# Side-chain requirements of a minibinder for an acyl carrier protein

The target was an acyl carrier protein from Actinomycetota, a member of the family of small, acidic proteins that carry growing acyl chains during fatty acid synthesis. The site was a mostly helical surface on which exposed hydrophobic side chains were bordered by aspartates and glutamates.

Target sequence: MATTEEIRAQLAELVNDVAGTPVEDVQLDKSFVDDLDVDSLAMVEIIVGCEEKFGVTIPDEESKNLKTVGDAVAYIEAHS

Starting design, a helical minibinder of 74 residues: MSARERRRLRRFLRRMFALLRDPGVTEREVRQLVADHPGVDLRRARARLELAVRLSGDPVARRNFRRYSRIFDQ

The two are predicted to dock like this:
């Protein structure tokens, strides 16, 4: 079972791969859109990457609620 | 899906999403872009484009996606 920090670190690598965001900027309190400048296509790629990397399913309605890195990590923790 | 397949899909999605945001896009242009990316899983691409269009809130992209989405059913 992966810890919160392990999930955050893997997500940070994914966000860097998709959007170029420095891994160190991808912290739990950061908003994908407002703080990290993730656009809608990058957000889709991150969501799909999370599904594949962590073995979770993220329905469209839930993806709208994943505004911060912490939201995504919490979702992954709860559903993996 | 392999890393290579994932990179192909990402490249296609970036180009197609940009094209669908062009108010002047034509059916020929959409078909040509699909043809330029053989091996892309078009059903998966369609689903991801639909979500990207929805999250973007861009009415041009939404209209063009609706207009041309059948091309991804090949």
């Amino acid at each position: 079972m992966a810890t919160t920090e392990e999930i955050r670190a893997q997500l940070a690598e994914l966000v860097n791969d998709v959007a170029g965001t420095p891994v160190e900027d991808v912290q739990l309190d950061k908003s994908f859109v407002d703080d990290l400048d993730v656009d809608s296509l990058a957000m889709v790629e991150i969501i799909v990457g999370c599904e594949e990397k962590f073995g979770v399913t993220i329905p469209d309605e839930e993806s709208k609620n994943l505004k911060t890195v912490g939201d995504a990590v919490a979702y992954i923790e709860a559903h993996s | 899906m392999s890393a290579r397949e994932r990179r192909r899909l990402r490249r296609f999605l970036r180009r197609m999403f940009a094209l669908l945001r062009d108010p002047g896009v034509t059916e020929r242009e959409v078909r040509q872009l699909v043809a330029d990316h053989p091996g892309v899983d078009l059903r998966r691409a369609r689903a991801r484009l639909e979500l990207a269009v929805r999250l973007s809130g861009d009415p041009v992209a939404r209209r063009n996606f609706r207009r041309y989405s059948r091309i991804f059913d090949q």

Every statement about binding rests on a prediction of the interface, with structures and outcomes alike computed rather than measured.

In the starting model, binder helix 1 laid Leu13, Arg14 and Phe17 against target Leu41, while its Arg6 and Arg10 formed salt bridges with target Glu52 and Asp17, respectively. Binder helix 3 contributed Arg48, Leu51, Ala52 and Arg54. Each step introduced mutations into the parent, the best binder design up to that point.

## The acidic border and the hydrophobic patch

The first step combined arginine 10 to asparagine with arginine 54 to lysine. Arg10 had paired with target Asp17 and rested against Glu45, and Arg54 had paired with target Asp60. The variant was predicted to bind worse and was discarded. It could not be placed reliably on the target. Asparagine is short and uncharged, so loss of the Asp17 salt bridge was a plausible cause, although the lysine may also have contributed.

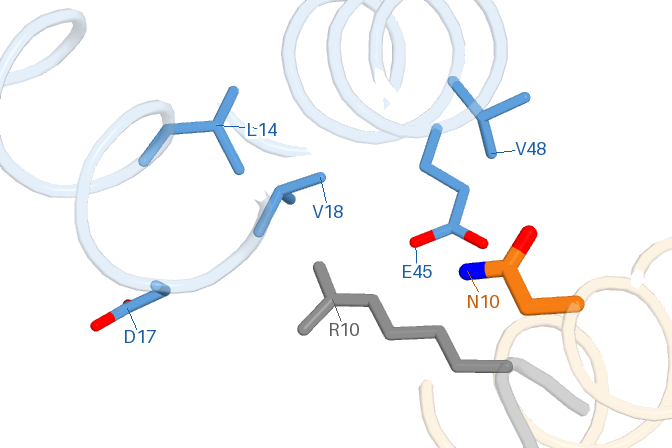
Arginine 10 to asparagine near target Asp17, Val18 and Glu45, with the old side chain in gray, the new one in orange and target residues in blue. Each close-up shows one of several predicted models, with close polar atoms joined by dashes; the text follows the consensus of the predictions, so the two can differ.

The second step changed arginine 48 to lysine, at a residue that lay across target Val44 and Val48 and formed a salt bridge with Glu52. Predicted binding was essentially unchanged, and the parent was retained. Lys48 still covered the valines but paired with target Glu51 and Asp60. Among other adjustments, binder Arg44 also reached target Glu51, and binder Leu13 left target Leu41. This acidic surface apparently offered a flexible cation alternative partners.

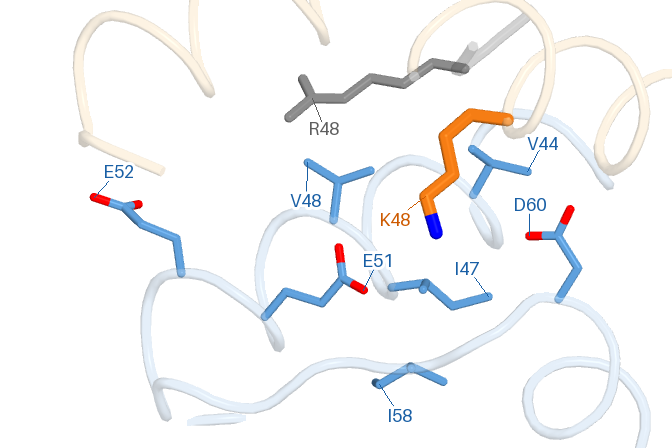
Arginine 48 to lysine among target Val44, Val48, Glu51, Glu52 and Asp60.

In the third step, leucine 13 to tryptophan accompanied leucine 55 to tyrosine. Leu13 had sat against target Leu41, whereas Leu55 had only grazed target Ser40, Val44 and Lys64. Predicted binding was greatly reduced, and neither mutation was kept. No dependable model of the complex emerged. The aromatic rings may have been too bulky for the space available, but their effects could not be separated.

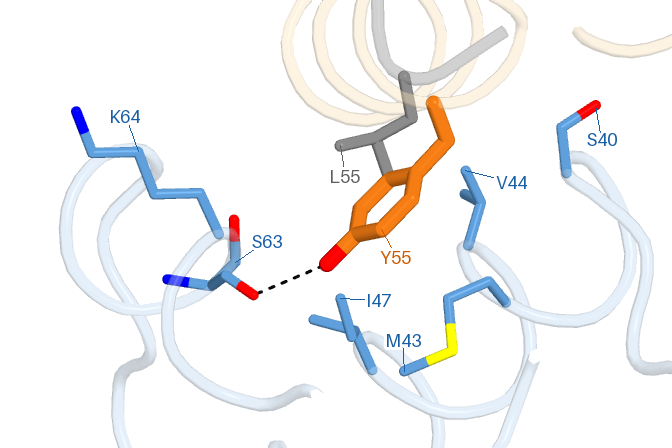
Leucine 55 to tyrosine beside target Ser40, Met43, Val44 and Lys64.

The fourth step, arginine 48 to isoleucine, again replaced the side chain spanning target Val44, Val48 and Glu52. The mutation was predicted to be harmless, though it was not adopted. Ile48 lay against target Val44, Glu45 and Val48, and binder Arg44 took over the salt bridge to Glu52. Binder Ala52 exchanged its contacts with target Ser40 and Leu41 for Val44. Together with the lysine result, this suggested that nonpolar cover for the valines could suffice at position 48, at least when a neighbor supplied the charge.

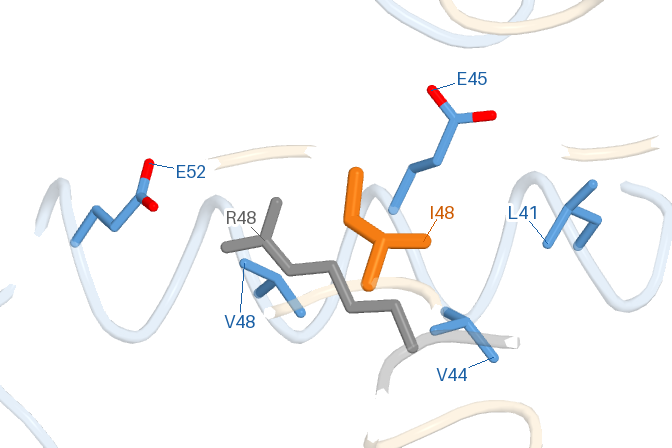
Arginine 48 to isoleucine with target Val44, Glu45, Val48 and Glu52.

## The surface around target Ser40, Leu41 and Val44

The fifth step changed leucine 51 to alanine, where the leucine had touched target Val44 and Asp60. This design was predicted to bind better and became the parent. Ala51 kept the Val44 contact but no longer reached Asp60, and binder Leu55 settled against target Ser40 and Met43. The smaller side chain probably let helix 3 seat more favorably, and it may also have helped by withdrawing nonpolar bulk from a carboxylate.

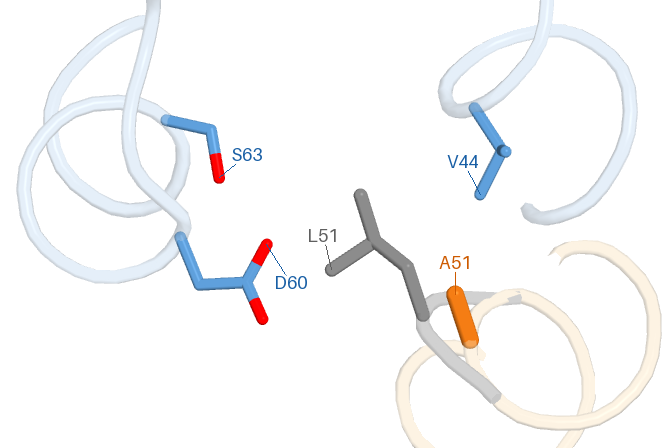
Leucine 51 to alanine near target Val44, Asp60 and Ser63.

The sixth step paired leucine 13 to phenylalanine with arginine 21 to methionine. Leu13 had contacted target Leu41, while Arg21 had no persistent partner on the target. The pair was predicted to be very harmful and was dropped. The binder's position became uncertain, as it had in the earlier variant with an aromatic residue at position 13. This hinted at limited room beside Leu41, although a second mutation was present in both cases.

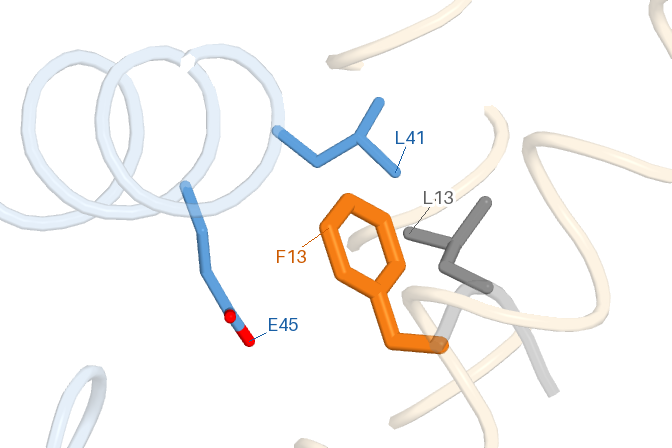
Leucine 13 to phenylalanine beside target Leu41 and Glu45.

In the seventh step, alanine 51 to leucine was combined with alanine 52 to lysine. Ala51 had touched target Val44, and Ala52 had lain against target Leu41 while making a backbone hydrogen bond to Ser40. The variant was predicted to bind far worse, so the parent stood. No trustworthy binding geometry was found. Since Leu51 merely restored the starting residue, which had supported a defined interface, Lys52 was the likelier cause of that loss. A long, charged side chain would fit poorly where a methyl group had met a leucine.

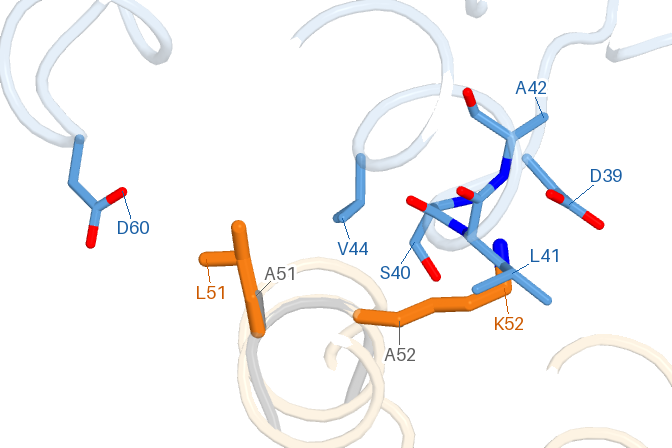
Alanine 52 to lysine and alanine 51 to leucine, with the variant laid onto the parent's pose, near target Ser40, Leu41, Val44 and Asp60.

The eighth step introduced arginine 6 to valine and alanine 52 to isoleucine. In this parent Arg6 made no lasting target contact, while Ala52 engaged target Ser40 and Leu41. Predicted binding was reduced, and the variant was set aside. Val6 met target Val48 and Glu52, and Ile52 kept the backbone hydrogen bond while touching target Ser40, Leu41 and Val44. However, the binder shifted: its Leu13 and Phe17 left Leu41, and its Arg10 traded target Asp17 for Glu45. The added packing seemingly did not compensate for the disturbance to helix 1.

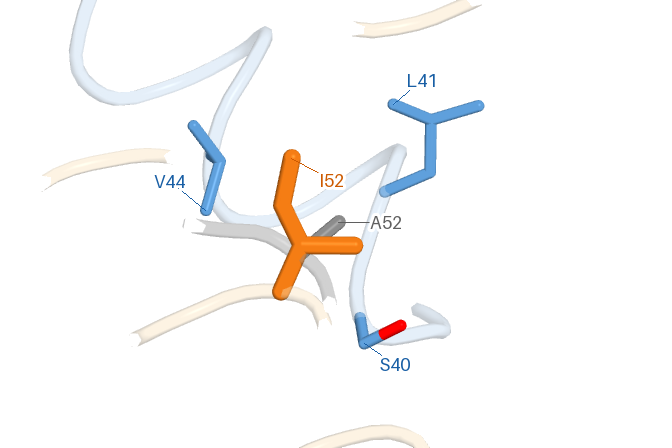
Alanine 52 to isoleucine with target Ser40, Leu41 and Val44.

The ninth step changed serine 56 to tyrosine, at a residue that had only brushed target Ser40. The mutation was predicted to be harmful and was not kept. Tyr56 lay against target Ser40 and Val44, and binder Arg6 and Arg14 gained salt bridges to target Asp17 and Asp39. Yet binder Ala52 lost its hold on Ser40 and Leu41, and binder Leu55 parted from Ser40. The ring appeared to make its contacts by displacing its neighbors.

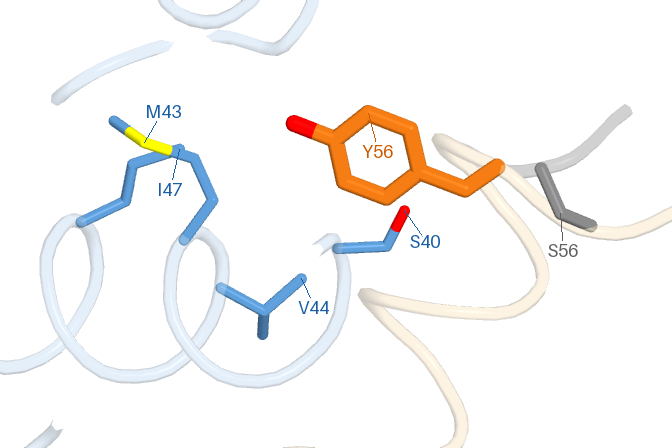
Serine 56 to tyrosine, with the old binder laid onto the new pose, near target Ser40, Met43, Val44 and Ile47.

## Binder helix 1 and target Leu41

The tenth step combined arginine 15 to leucine with phenylalanine 17 to tryptophan. Arg15 had lacked a stable target contact, whereas Phe17 had rested on target Leu41. Predicted binding was greatly improved, and both mutations passed into the new parent. Trp17 stayed on Leu41, Leu15 found no regular partner, and the backbone hydrogen bond from binder Ala52 to target Ser40 disappeared. The broader indole may have covered Leu41 more fully, but an indirect contribution from Leu15 could not be excluded.

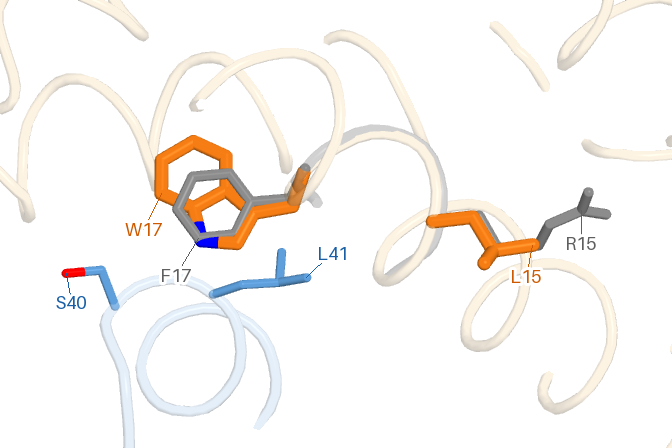
Phenylalanine 17 to tryptophan and arginine 15 to leucine, with target Ser40 and Leu41.

The eleventh step, tryptophan 17 to leucine, replaced the ring lying on target Leu41. This variant was predicted to bind much worse, and Trp17 was retained. The complex no longer had a well-defined arrangement. As a single mutation, it showed that position 17 mattered, probably because leucine lacked the reach and flat surface of either aromatic residue. It did not establish how much of the preceding gain belonged to tryptophan.

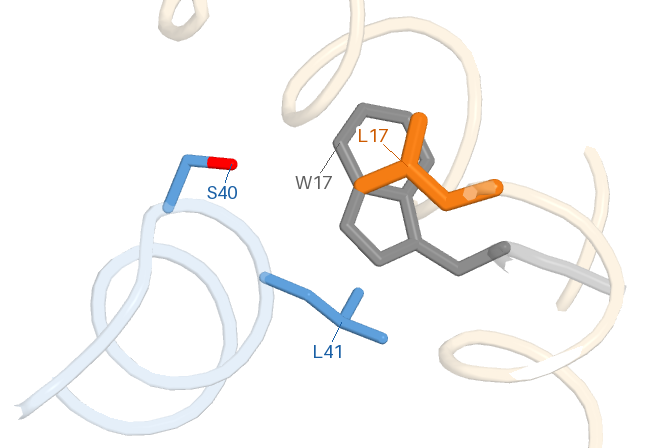
Tryptophan 17 to leucine beside target Ser40 and Leu41.

## The periphery and the center of the interface

In the twelfth step, arginine 44 to isoleucine in helix 3 accompanied phenylalanine 72 to leucine in helix 4. Neither original residue consistently touched the target in the parent. The pair was predicted to be helpful and was carried forward. The new residues made no persistent target contacts either, so the contacts did not explain the improvement.

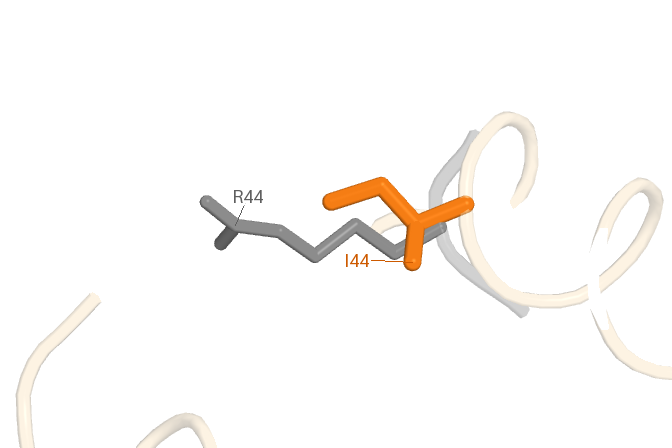
Arginine 44 to isoleucine, with no target residue close enough to be drawn.

The thirteenth step combined leucine 13 to glutamate with alanine 52 to serine, at residues that both touched target Leu41. Predicted binding was sharply reduced, and the parent was kept. Ser52 remained against Leu41 and formed hydrogen bonds to its backbone and to target Ser40. Glu13, however, sat close to the like-charged target Glu45, which lost its packing and salt bridge with binder Arg48. Repulsion plausibly outweighed the new hydrogen bonds, although the serine was never tested alone.

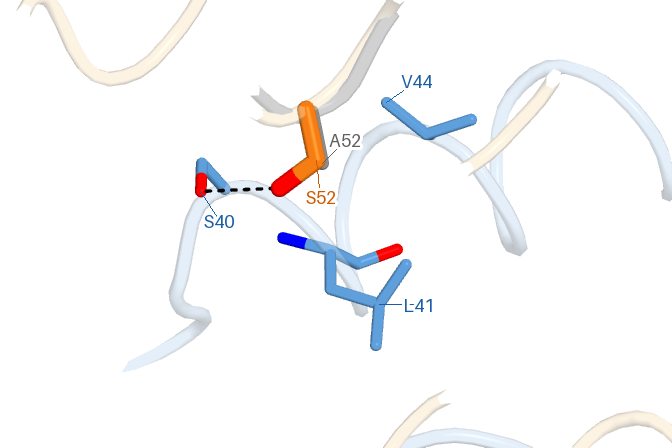
Alanine 52 to serine near target Ser40, Leu41 and Val44.

The fourteenth step changed glutamate 29 to glutamine, at a helix 2 position without a regular target partner. Predicted binding stayed about the same, and the mutation was not adopted. Gln29 likewise made no lasting contact, which suggested that this charge mattered little to the interface.

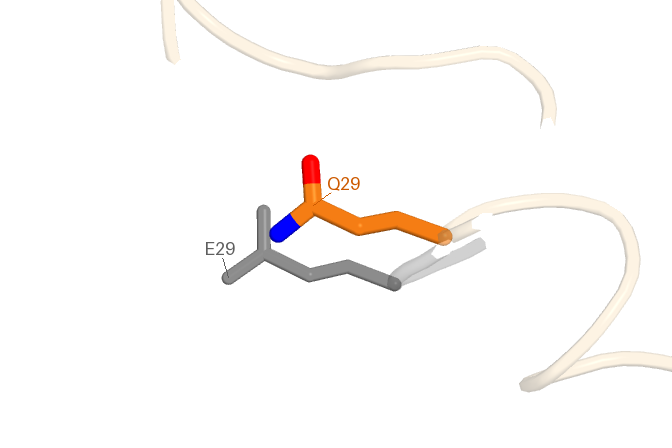
Glutamate 29 to glutamine, with no target residue near enough to show.

The fifteenth step joined alanine 52 to isoleucine with arginine 54 to histidine. Ala52 had touched target Leu41, and Arg54 had formed the salt bridge to target Asp60. Together they were predicted to be very harmful and were discarded. Ile52 spread over target Ser40, Leu41 and Val44, but His54 held no target contact, and binder Arg48 stopped packing against target Glu45. Histidine, shorter and mostly neutral, was probably a poor partner for Asp60, and crowding at position 52 may have added to the loss.

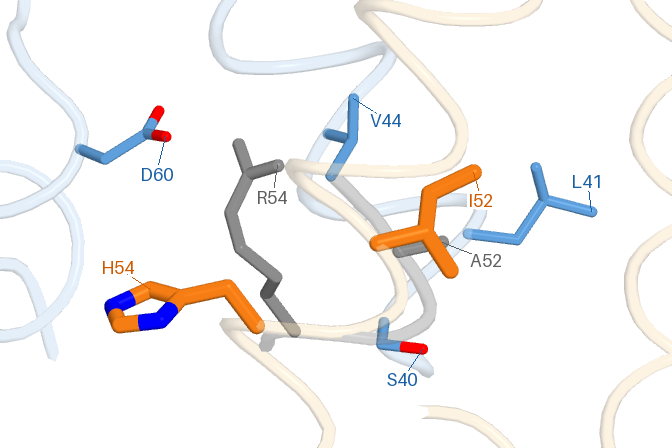
Alanine 52 to isoleucine and arginine 54 to histidine, with target Ser40, Leu41, Val44 and Asp60.

In the sixteenth step, glutamate 29 to glutamine recurred alongside arginine 70 to histidine in helix 4. Neither original residue had a stable contact with the target. The combination was predicted to be harmless but did not replace the parent. Both new side chains also stayed out of the interface, consistent with the lack of effect.

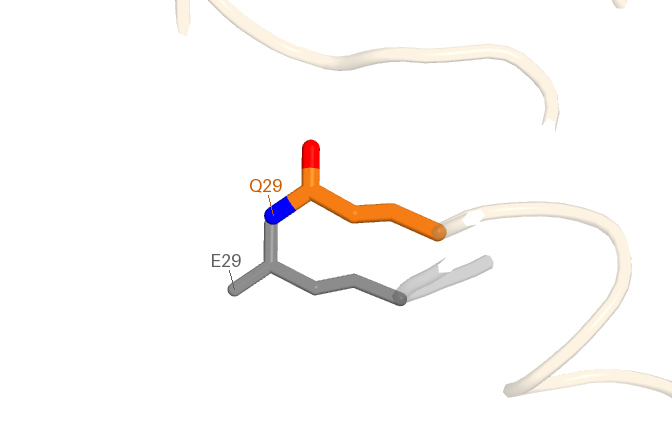
Glutamate 29 to glutamine in the double variant, with no target residue close enough to appear.

## The interface as a whole

The best design came from the twelfth step. It carried leucine 51 to alanine, arginine 15 to leucine, phenylalanine 17 to tryptophan, arginine 44 to isoleucine and phenylalanine 72 to leucine. It was predicted to bind far better than the starting design, and its interface was modelled with confidence.

Final sequence: MSARERRRLRRFLRLMWALLRDPGVTEREVRQLVADHPGVDLRIARARLEAAVRLSGDPVARRNFRRYSRILDQ

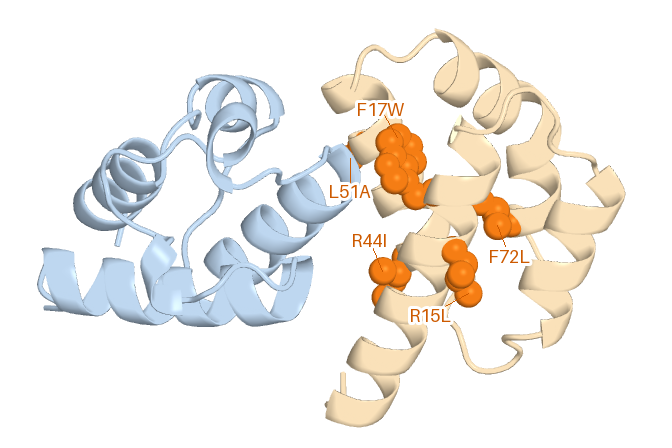
The whole final complex, with the target in pale blue, the binder in pale orange and side chains that differ from the start as orange spheres.

The predictions favored a binder that surrounded target Leu41 with a large aromatic residue at position 17, leucine at 13 and alanine at 52. Along helix 3, they favored a small residue at 51 against target Val44, with Leu55 on target Ser40 and Met43 and Ser56 making a backbone hydrogen bond to Ser40. Binder position 48 covered target Val44 and Val48 and accepted arginine, lysine or isoleucine. Around this center, the favored design kept Arg6, Arg10 and Arg54 paired with target Glu52, Asp17 and Asp60, respectively.

The clearest substitutions to avoid in the binder were leucine at 17, tyrosine at 56 and a return to leucine at 51. On the less certain evidence of paired mutations, the predictions also disfavored aromatic or acidic residues at 13, larger residues at 52, and replacement of Arg10 or Arg54. Extra bulk on helix 3 was repeatedly accompanied by weaker predicted binding, even when the new side chain made contacts of its own.